# Redesigning a nanobody against ubiquitin-related modifier 1 homolog

The target, ubiquitin-related modifier 1 homolog from seed plants: MHLTLEFGGGLELLCQSTKIHSVDVKPKPGEDKLTMRDLLVWVESNLIKERPEMFMKGDSVRPGVLVLINDCDWELCGSLDTELEEKDNVVFISTLHGG

The starting nanobody, numbered sequentially along its chain: QVQLVESGGGSVQAGGSLRLSCAASGSTDGIKMMGWYRQAPGKQRELVAAIINYDYLRYADFVKGRFTISRDNAKNTVYLQMNSLKPEDTAVYYCKAKTPDEYDPDIFTNYWGQGTQVTVSS

Structure prediction before any mutation:
Amino acid sequence: MHLTLEFGGGLELLCQSTKIHSVDVKPKPGEDKLTMRDLLVWVESNLIKERPEMFMKGDSVRPGVLVLINDCDWELCGSLDTELEEKDNVVFISTLHGG
Amino acid sequence: QVQLVESGGGSVQAGGSLRLSCAASGSTDGIKMMGWYRQAPGKQRELVAAIINYDYLRYADFVKGRFTISRDNAKNTVYLQMNSLKPEDTAVYYCKAKTPDEYDPDIFTNYWGQGTQVTVSS
């Protein structure tokens, strides 16, 4: 599944200062859908090179990180259980940068 | 402990303009995000525009340069200048603020205004 991932508010520093990532993330074997929960596991393992606690808390994003899926706030769309579609644009913006 | 009051909604003809205001009061020093969302009947509430950390601007793709968000820090007020309005922009517009809890910074609270109706007729 091809996605565009964008990091802002200082989160790009955790990904070697690369703000926008074009990625291909595969659903788990036997599944045909990718969830935000699956994507976060992949992002932590593949894109986050340092200080993962500045992005993740438990199995979700750190409090204060805004998550948008095609301009929809993920909290209004199902959060971790939101199903992703081909060419979705996912944005992570920290509101805690500089704090 | 944050209160948000929207104003500036109303009815206009397609191609017209409106300016929305959202005044924040209470414990406003901790606000990390302020923005505008909208909800048309039968649809999910969606982001329109946001100011994050005082200088990060985010617009939804459907805005396409027609709307501008701005902030008056002295008044703790955000504005949404809406130009070239289309019937598809008809919705209730909500102001949102996101702030860390006063006692536990690992908890964030979303505050919403009451909403202001925007109606764009053909």
């Amino acid at each position: 599944m091809h996605l565009t991932l964008e990091f802002g508010g200082g989160l790009e520093l955790l990904c070697q200062s690369t703000k926008i990532h074009s990625v291909d993330v595969k659903p788990k074997p036997g599944e045909d859908k990718l969830t935000m929960r699956d994507l976060l596991v992949w992002v932590e393992s593949n894109l986050i090179k340092e200080r993962p606690e500045m992005f993740m808390k438990g199995d979700s994003v750190r409090p204060g990180v805004l998550v948008l899926i095609n301009d929809c706030d993920w909290e209004l769309c199902g959060s971790l259980d939101t199903e992703l579609e081909e060419k979705d644009n996912v944005v992570f913006i920290s509101t805690l940068h500089g704090g | 402990q944050v209160q948000l009051v929207e104003s500036g909604g109303g009815s206009v003809q397609a191609g017209g303009s409106l300016r929305l205001s959202c005044a924040a009061s209470g414990s406003t020093d901790g606000i990390k995000m302020m923005g505008w969302y909208r909800q048309a009947p039968g649809k999910q509430r969606e982001l329109v525009a946001a100011i994050i950390n005082y200088d990060y601007l985010r617009y939804a793709d459907f805005v396409k340069g027609r709307f501008t968000i701005s902030r008056d820090n002295a008044k703790n007020t955000v504005y949404l200048q809406m130009n070239s309005l289309k019937p598809e922009d008809t919705a209730v517009y909500y102001c949102k603020a996101k702030t860390p809890d006063e006692y536990d910074p690992d908890i964030f609270t979303n505050y919403w205004g009451q909403g202001t109706q925007v109606t764009v007729s053909s």

All structures and binding effects described here were computed, not measured.

## Trial 1: I52P, Y56F and K98R

Together, I52P, Y56F and K98R reduced predicted binding. In the starting design, the binder's I52 and Y56, both in CDR2, covered a nonpolar target patch: I52 lay against L66, I93 and T95, and Y56 against G8, G9 and I93. K98 in CDR3 formed a salt bridge with the target's E75. The variant could not be placed reliably, so the cause is uncertain, though proline may have distorted CDR2. The starting design remained the baseline.

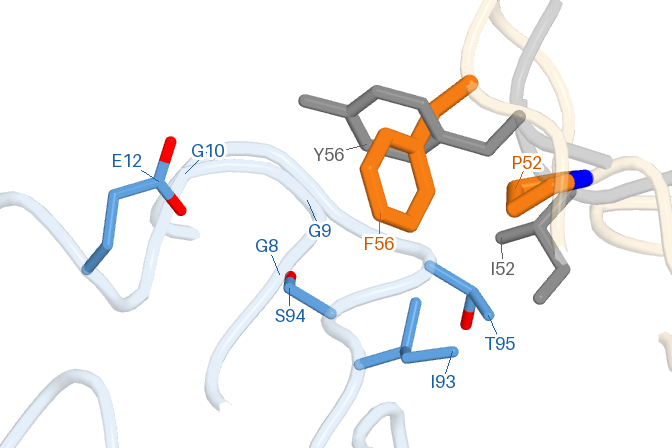
Y56F and I52P near the target's G8, G9, I93 and T95, with old side chains gray, new ones orange and target residues blue. In every panel, a dashed line is a polar contact in that particular model; the description keeps to bonds found in a majority of the models.

## Trial 2: K32R

Predicted binding was essentially unchanged by K32R in CDR1. Lysine had rested against the target's T95, whereas arginine only grazed T95 and H97, and the binder's A60 lost contact with the target's D71. Neither side chain had an acidic partner, which may explain why swapping one positive charge for another mattered little. The baseline kept K32.

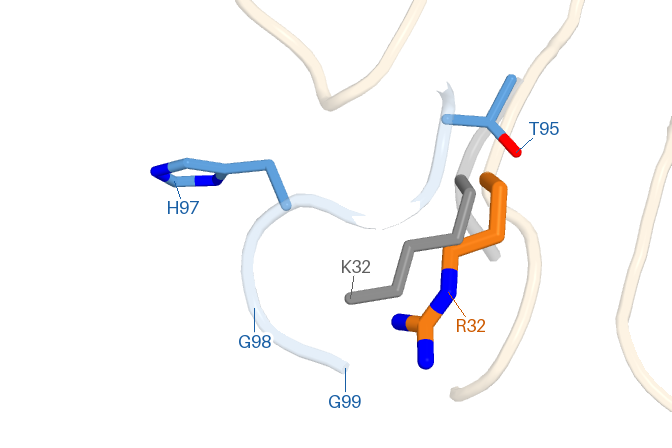
K32R beside the target's T95 and H97.

## Trial 3: Y56I, D106F and N110Y

With Y56I, D106F and N110Y, predicted affinity fell sharply. Besides removing the ring at 56, the set put aromatics in place of two polar CDR3 residues: D106, which paired with the target's K57, and N110, which hydrogen-bonded to the target's E75. Phenylalanine cannot form a salt bridge, but without a dependable model of the complex, no single replacement could be blamed. None was kept.

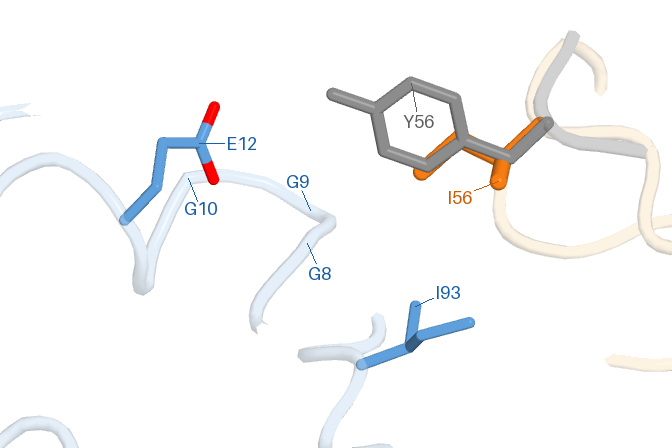
Y56I near the target's G8, G9 and I93.

## Trial 4: I52H, Y56L and R58K

The combination of I52H, Y56L and R58K greatly reduced predicted binding. All three sit in CDR2, where R58 had formed salt bridges with the target's E6 and D71 and leaned on V91. No trustworthy binding geometry emerged. A polar histidine and the loss of tyrosine's flat ring may both have suited the neighboring nonpolar patch poorly. The baseline stood.

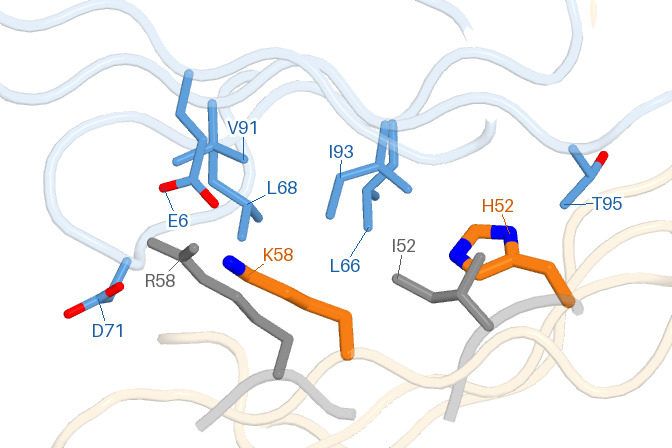
R58K and I52H among the target's E6, L66, D71 and I93.

## Trial 5: I52L, R58K and N110D

I52L, R58K and N110D left predicted affinity about where it was. Leucine met the same target residues as isoleucine had. K58 kept the salt bridge to the target's E6, gave up the one to D71, and lay along L68, V91 and I93. D110 traded a hydrogen bond with the target's E75 for a nearby like charge. The conservative CDR2 replacements thus seemed tolerable, although gains and losses could have canceled. The set was not adopted.

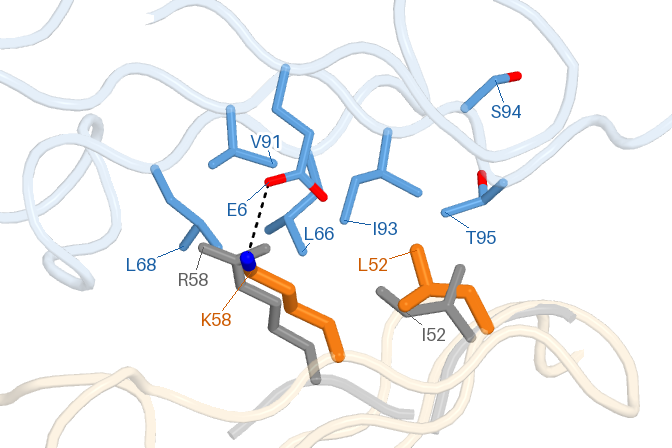
R58K and I52L with the target's E6, L66, V91 and I93.

## Trial 6: F108V

F108V in CDR3 improved predicted binding. Phenylalanine had touched the target's P63, G64 and L96, while valine reached only P63. Nearby, however, the binder's D106 settled against the target's K57 and gained a salt bridge with R62, even as the binder's K98 lost its bridge to E75. The smaller side chain may have let the loop seat its aspartate better between the positive charges. This variant became the baseline.

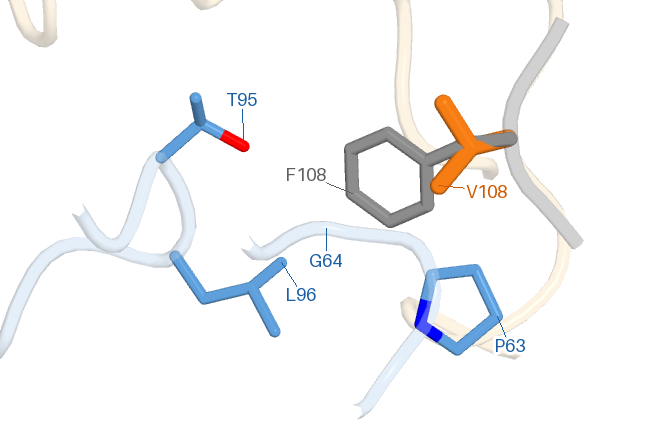
F108V next to the target's P63, G64 and L96.

## Trial 7: I52N

Predicted affinity fell with I52N. Asparagine hydrogen-bonded to the backbone of the target's S94 but gave up isoleucine's packing against I93 and T95, and the binder's N53 also lost contact with T95. New contacts elsewhere, including the binder's M33 with the target's L66, did not compensate. Nonpolar coverage appeared to be worth more here than a hydrogen bond, and I52 stayed.

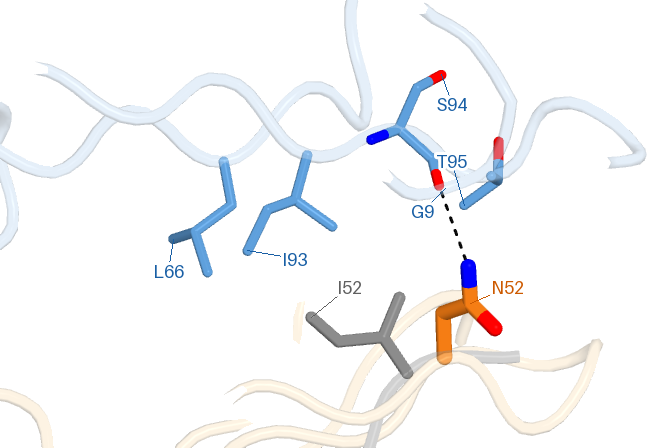
I52N facing the target's I93, S94 and T95.

## Trial 8: P100V

On its own, P100V made no real difference to predicted binding. Both proline and valine at this CDR3 position rested on the target's L96, as might be expected of small nonpolar side chains meeting a leucine. The baseline was left as it was.

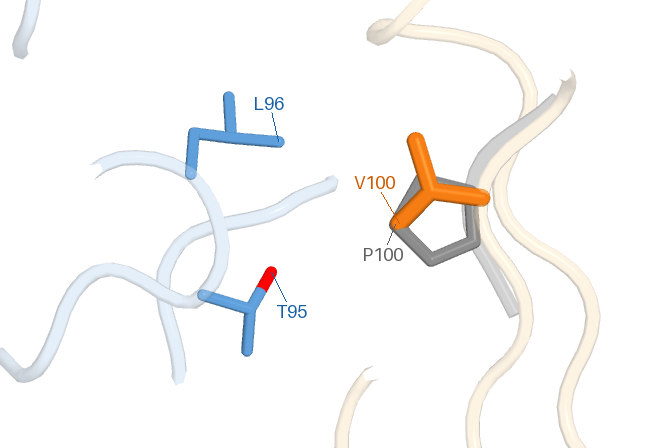
P100V near the target's T95 and L96.

## Trial 9: M33T, N53Y, Y56S and P105W

Predicted binding dropped steeply with M33T, N53Y, Y56S and P105W. The binder's M33 and N53 had bordered the target's T95, and P105 had lightly brushed R62 and L96. The variant found no convincing position on the target. Serine would cover far less than Y56 did, and the new aromatics may have crowded their sites, but these effects could not be separated. All four were discarded.

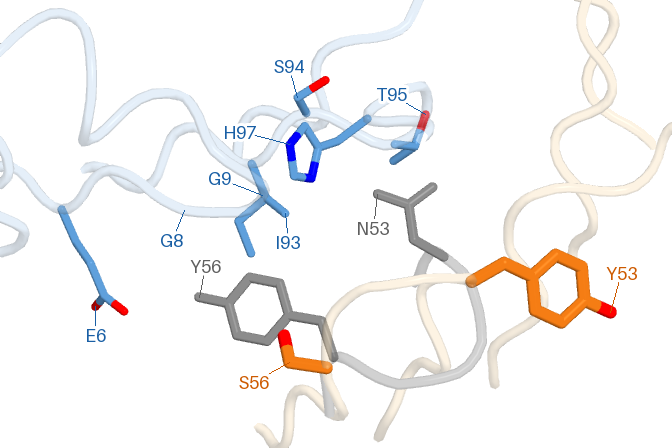
N53Y and Y56S near the target's G8, G9, I93 and T95.

## Trial 10: P105D

P105D in CDR3 left predicted affinity unchanged. Where proline had made only glancing contact, aspartate formed a salt bridge with the target's R62 and touched L96. The charges were complementary, and the contacts do not explain the lack of benefit. The baseline retained P105.

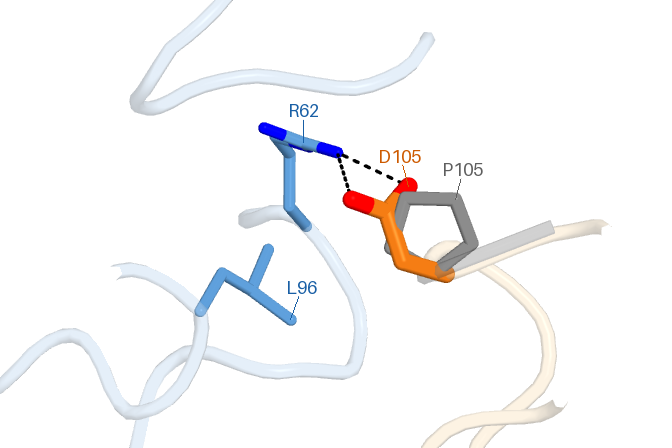
P105D beside the target's R62 and L96.

## Trial 11: I52V, N53S, Y56L and R58G

Combining I52V, N53S, Y56L and R58G cut predicted affinity substantially. Each replacement shrank a CDR2 side chain, and glycine removed the charge that had paired with the target's E6 and D71. The modelled placement was unreliable, plausibly because too little remained to cover the target strand around I93. Nothing was carried forward.

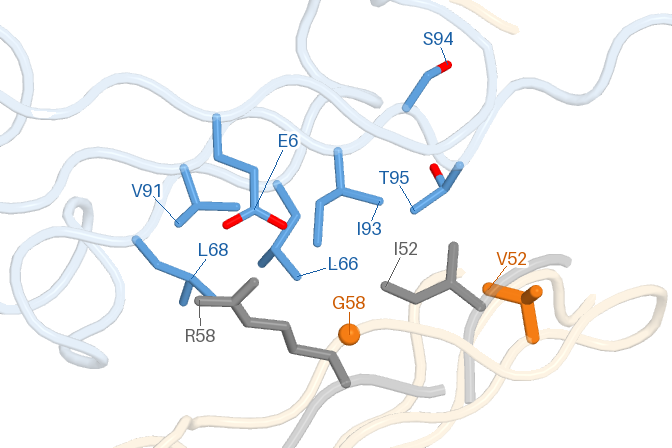
I52V and R58G, laid onto the earlier design's pose, near the target's E6, V91, I93 and T95.

## Trial 12: R58S

R58S reduced predicted binding. Arginine had bridged to the target's E6 and D71 while its long stem lay over V91 and I93. Serine only skimmed L68 and I93, and a restored salt bridge between the binder's K98 and the target's E75 did not make up for it. Together with the apparent tolerance of lysine, this suggested that the site favors a long, positive side chain. R58 was retained.

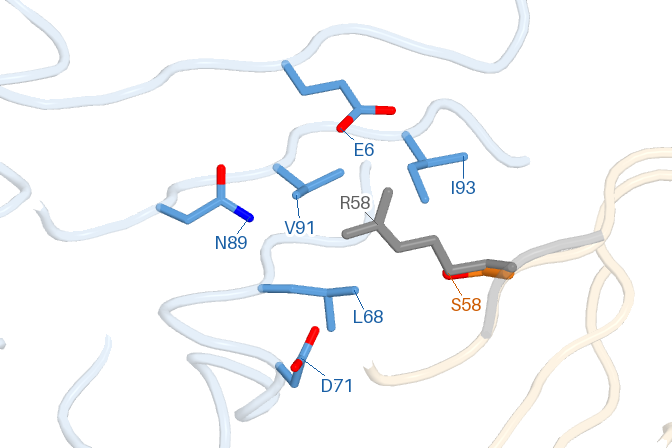
R58S with the target's E6, D71, V91 and I93.

## Trial 13: N53F, K96Y and N110D

A large fall in predicted affinity followed N53F, K96Y and N110D. The set added bulk beside the target's T95, removed the salt bridge from the binder's K96 to the target's D73, and put a negative charge near E75. No credible complex was obtained. Since N110D had appeared in a neutral combination earlier, the aromatics were the likelier suspects. The baseline did not change.

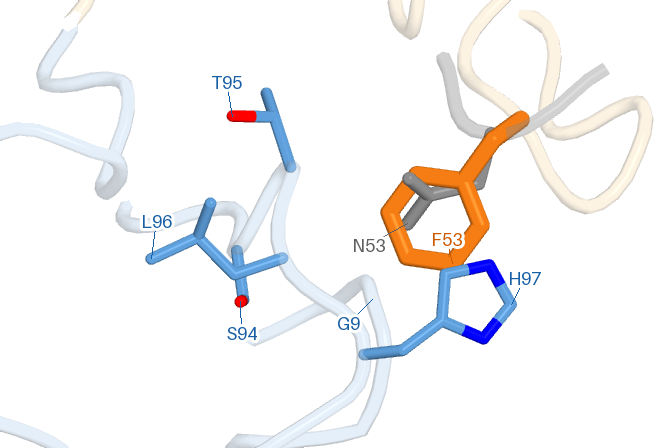
N53F near the target's S94, T95, L96 and H97.

## Trial 14: D106K

Reversing a charge with D106K lowered predicted affinity. Aspartate had paired with the target's K57 and R62, whereas lysine lost those salt bridges and kept only a faint contact with P63. Farther away, the binder's A60 and D61 lost contact with the target's D71. Repulsion from the basic patch probably contributed, and D106 was kept.

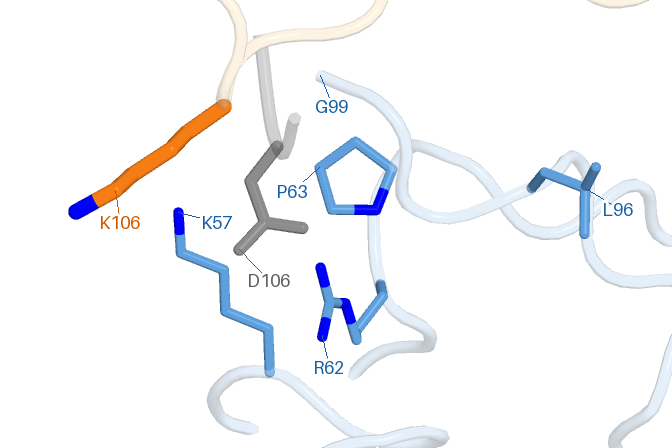
D106K beside the target's K57, R62 and P63.

## Trial 15: N53T, Y56D, R58S and D106T

N53T, Y56D, R58S and D106T weakened predicted binding severely. The variant had no well-defined placement, but it included R58S, already unfavorable alone. It also removed the charge facing the target's K57 and R62 and offered an aspartate to the nonpolar surface at I93. The set was dropped.

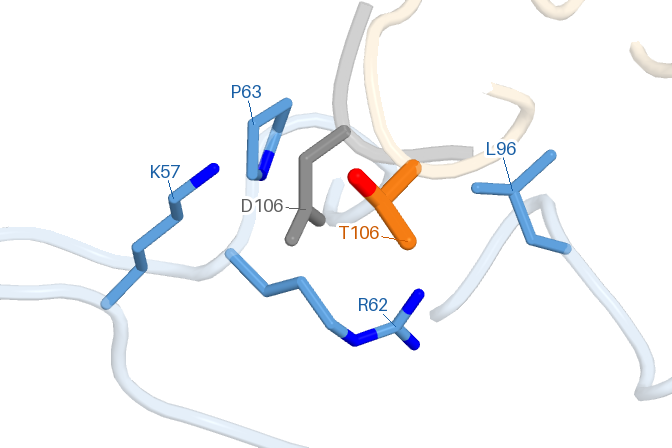
D106T near the target's K57, R62 and P63.

## Trial 16: K32F, R58N, K98T and D106S

With K32F, R58N, K98T and D106S, predicted binding was much reduced. The binder's K32 had touched the target's T95, and K98 was only loosely engaged in this baseline. Losing the salt bridges of both R58 and D106 seemed the more likely cause, though the complex was too uncertain to confirm it. The baseline held.

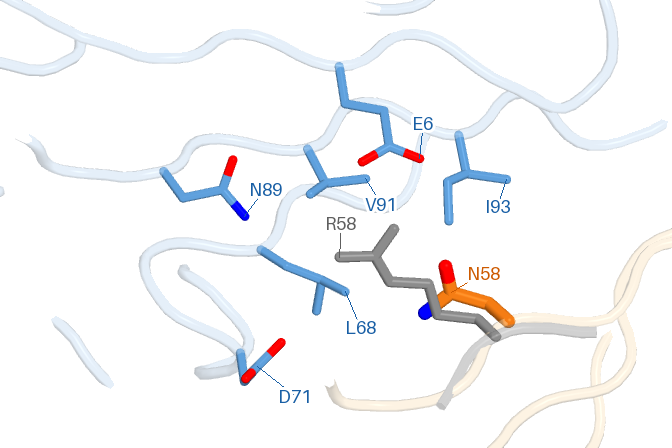
R58N facing the target's E6, D71 and V91.

## Trial 17: Y56L, R58N, P105T and D106T

Predicted affinity declined markedly under Y56L, R58N, P105T and D106T. Neutral residues again replaced the binder's charges opposite the target's E6 and D71 and opposite K57 and R62, and the ring over G8 and G9 was gone. Those combined losses may be why no reliable arrangement was found. None of the replacements was retained.

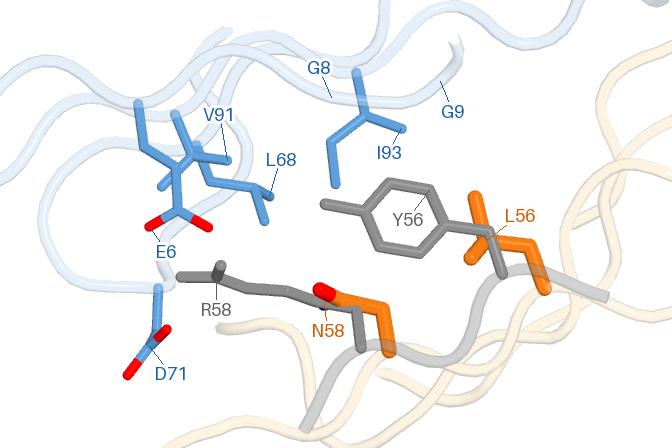
R58N and Y56L near the target's E6, G8, G9 and I93.

## Trial 18: K32N, M33L, N53H and P100V

Predicted affinity rose with K32N, M33L, N53H and P100V, all of which faced the target's C-terminal tail. N32 added a hydrogen bond to the backbone of the target's T95, and L33 pressed against T95 where methionine had hardly reached. N53 had touched only T95, but H53 lay along the target from T95 to G98 and hydrogen-bonded to the backbone of T95, L96 and H97. V100 preserved the contact with L96.

An exposed backbone offers free polar groups, so the new hydrogen bonds were a plausible source of the gain, although no replacement could be credited individually. All four entered the baseline.

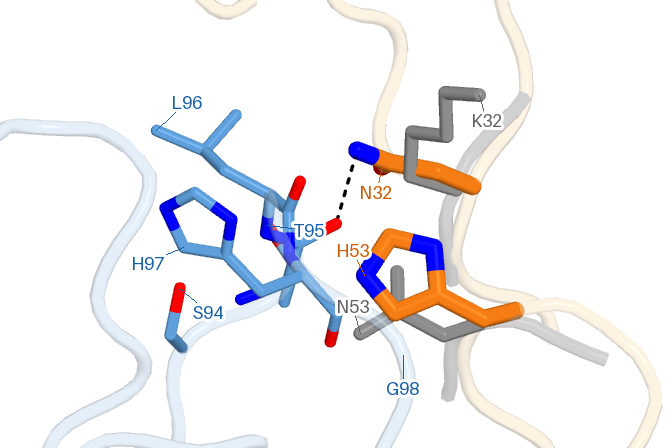
N53H and K32N along the target's T95, L96, H97 and G98.

## Trial 19: Y54H, K98N and P105D

Y54H, K98N and P105D together improved predicted binding. Neither tyrosine nor histidine at CDR2 position 54 made a lasting target contact. N98 hydrogen-bonded to the target's T95, which lysine had merely leaned on. D105 formed a salt bridge with the target's R62, and the binder's V108 gained contact with G64. P105D alone had been neutral on an earlier baseline, so the benefit may have depended on its companions or on the new background. All three were kept.

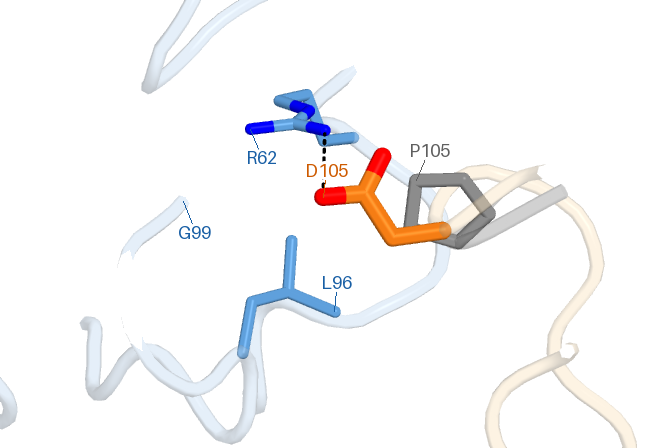
P105D near the target's R62, L96 and G99.

## The resulting design

The best design carried K32N, M33L, N53H, Y54H, K98N, P100V, P105D and F108V. Its predicted binding was far better than that of the start, with moderate confidence in the modelled interface.

Its sequence: QVQLVESGGGSVQAGGSLRLSCAASGSTDGINLMGWYRQAPGKQRELVAAIIHHDYLRYADFVKGRFTISRDNAKNTVYLQMNSLKPEDTAVYYCKANTVDEYDDDIVTNYWGQGTQVTVSS

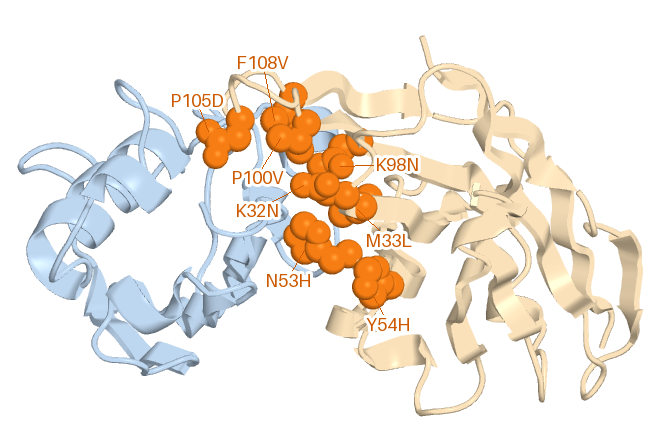
The final complex, with the target pale blue, the binder pale orange and side chains that differ from the start as orange spheres.

## What this target wants from a binder

The predictions favored nonpolar cover for the target's I93 and its surroundings, supplied by isoleucine or perhaps leucine at binder position 52, and by Y56. Every variant that replaced Y56 fared worse, though it was never changed alone. Position 58 called for a long, positive side chain reaching the target's E6. In CDR3, the predictions preferred aspartate at 106 opposite the target's K57 and R62, and valine over phenylalanine at 108.

Along the target's tail, the favored combinations offered hydrogen bonds from the binder's N32, H53 and N98, with nonpolar support from L33 and V100. The binder's Y37 and K96 held the target's D73 in both the starting and final models, though neither was tested alone.

The predictions argued against a small polar residue at 52, a short neutral one at 58, a positive charge at 106, and replacing several of these anchors at once.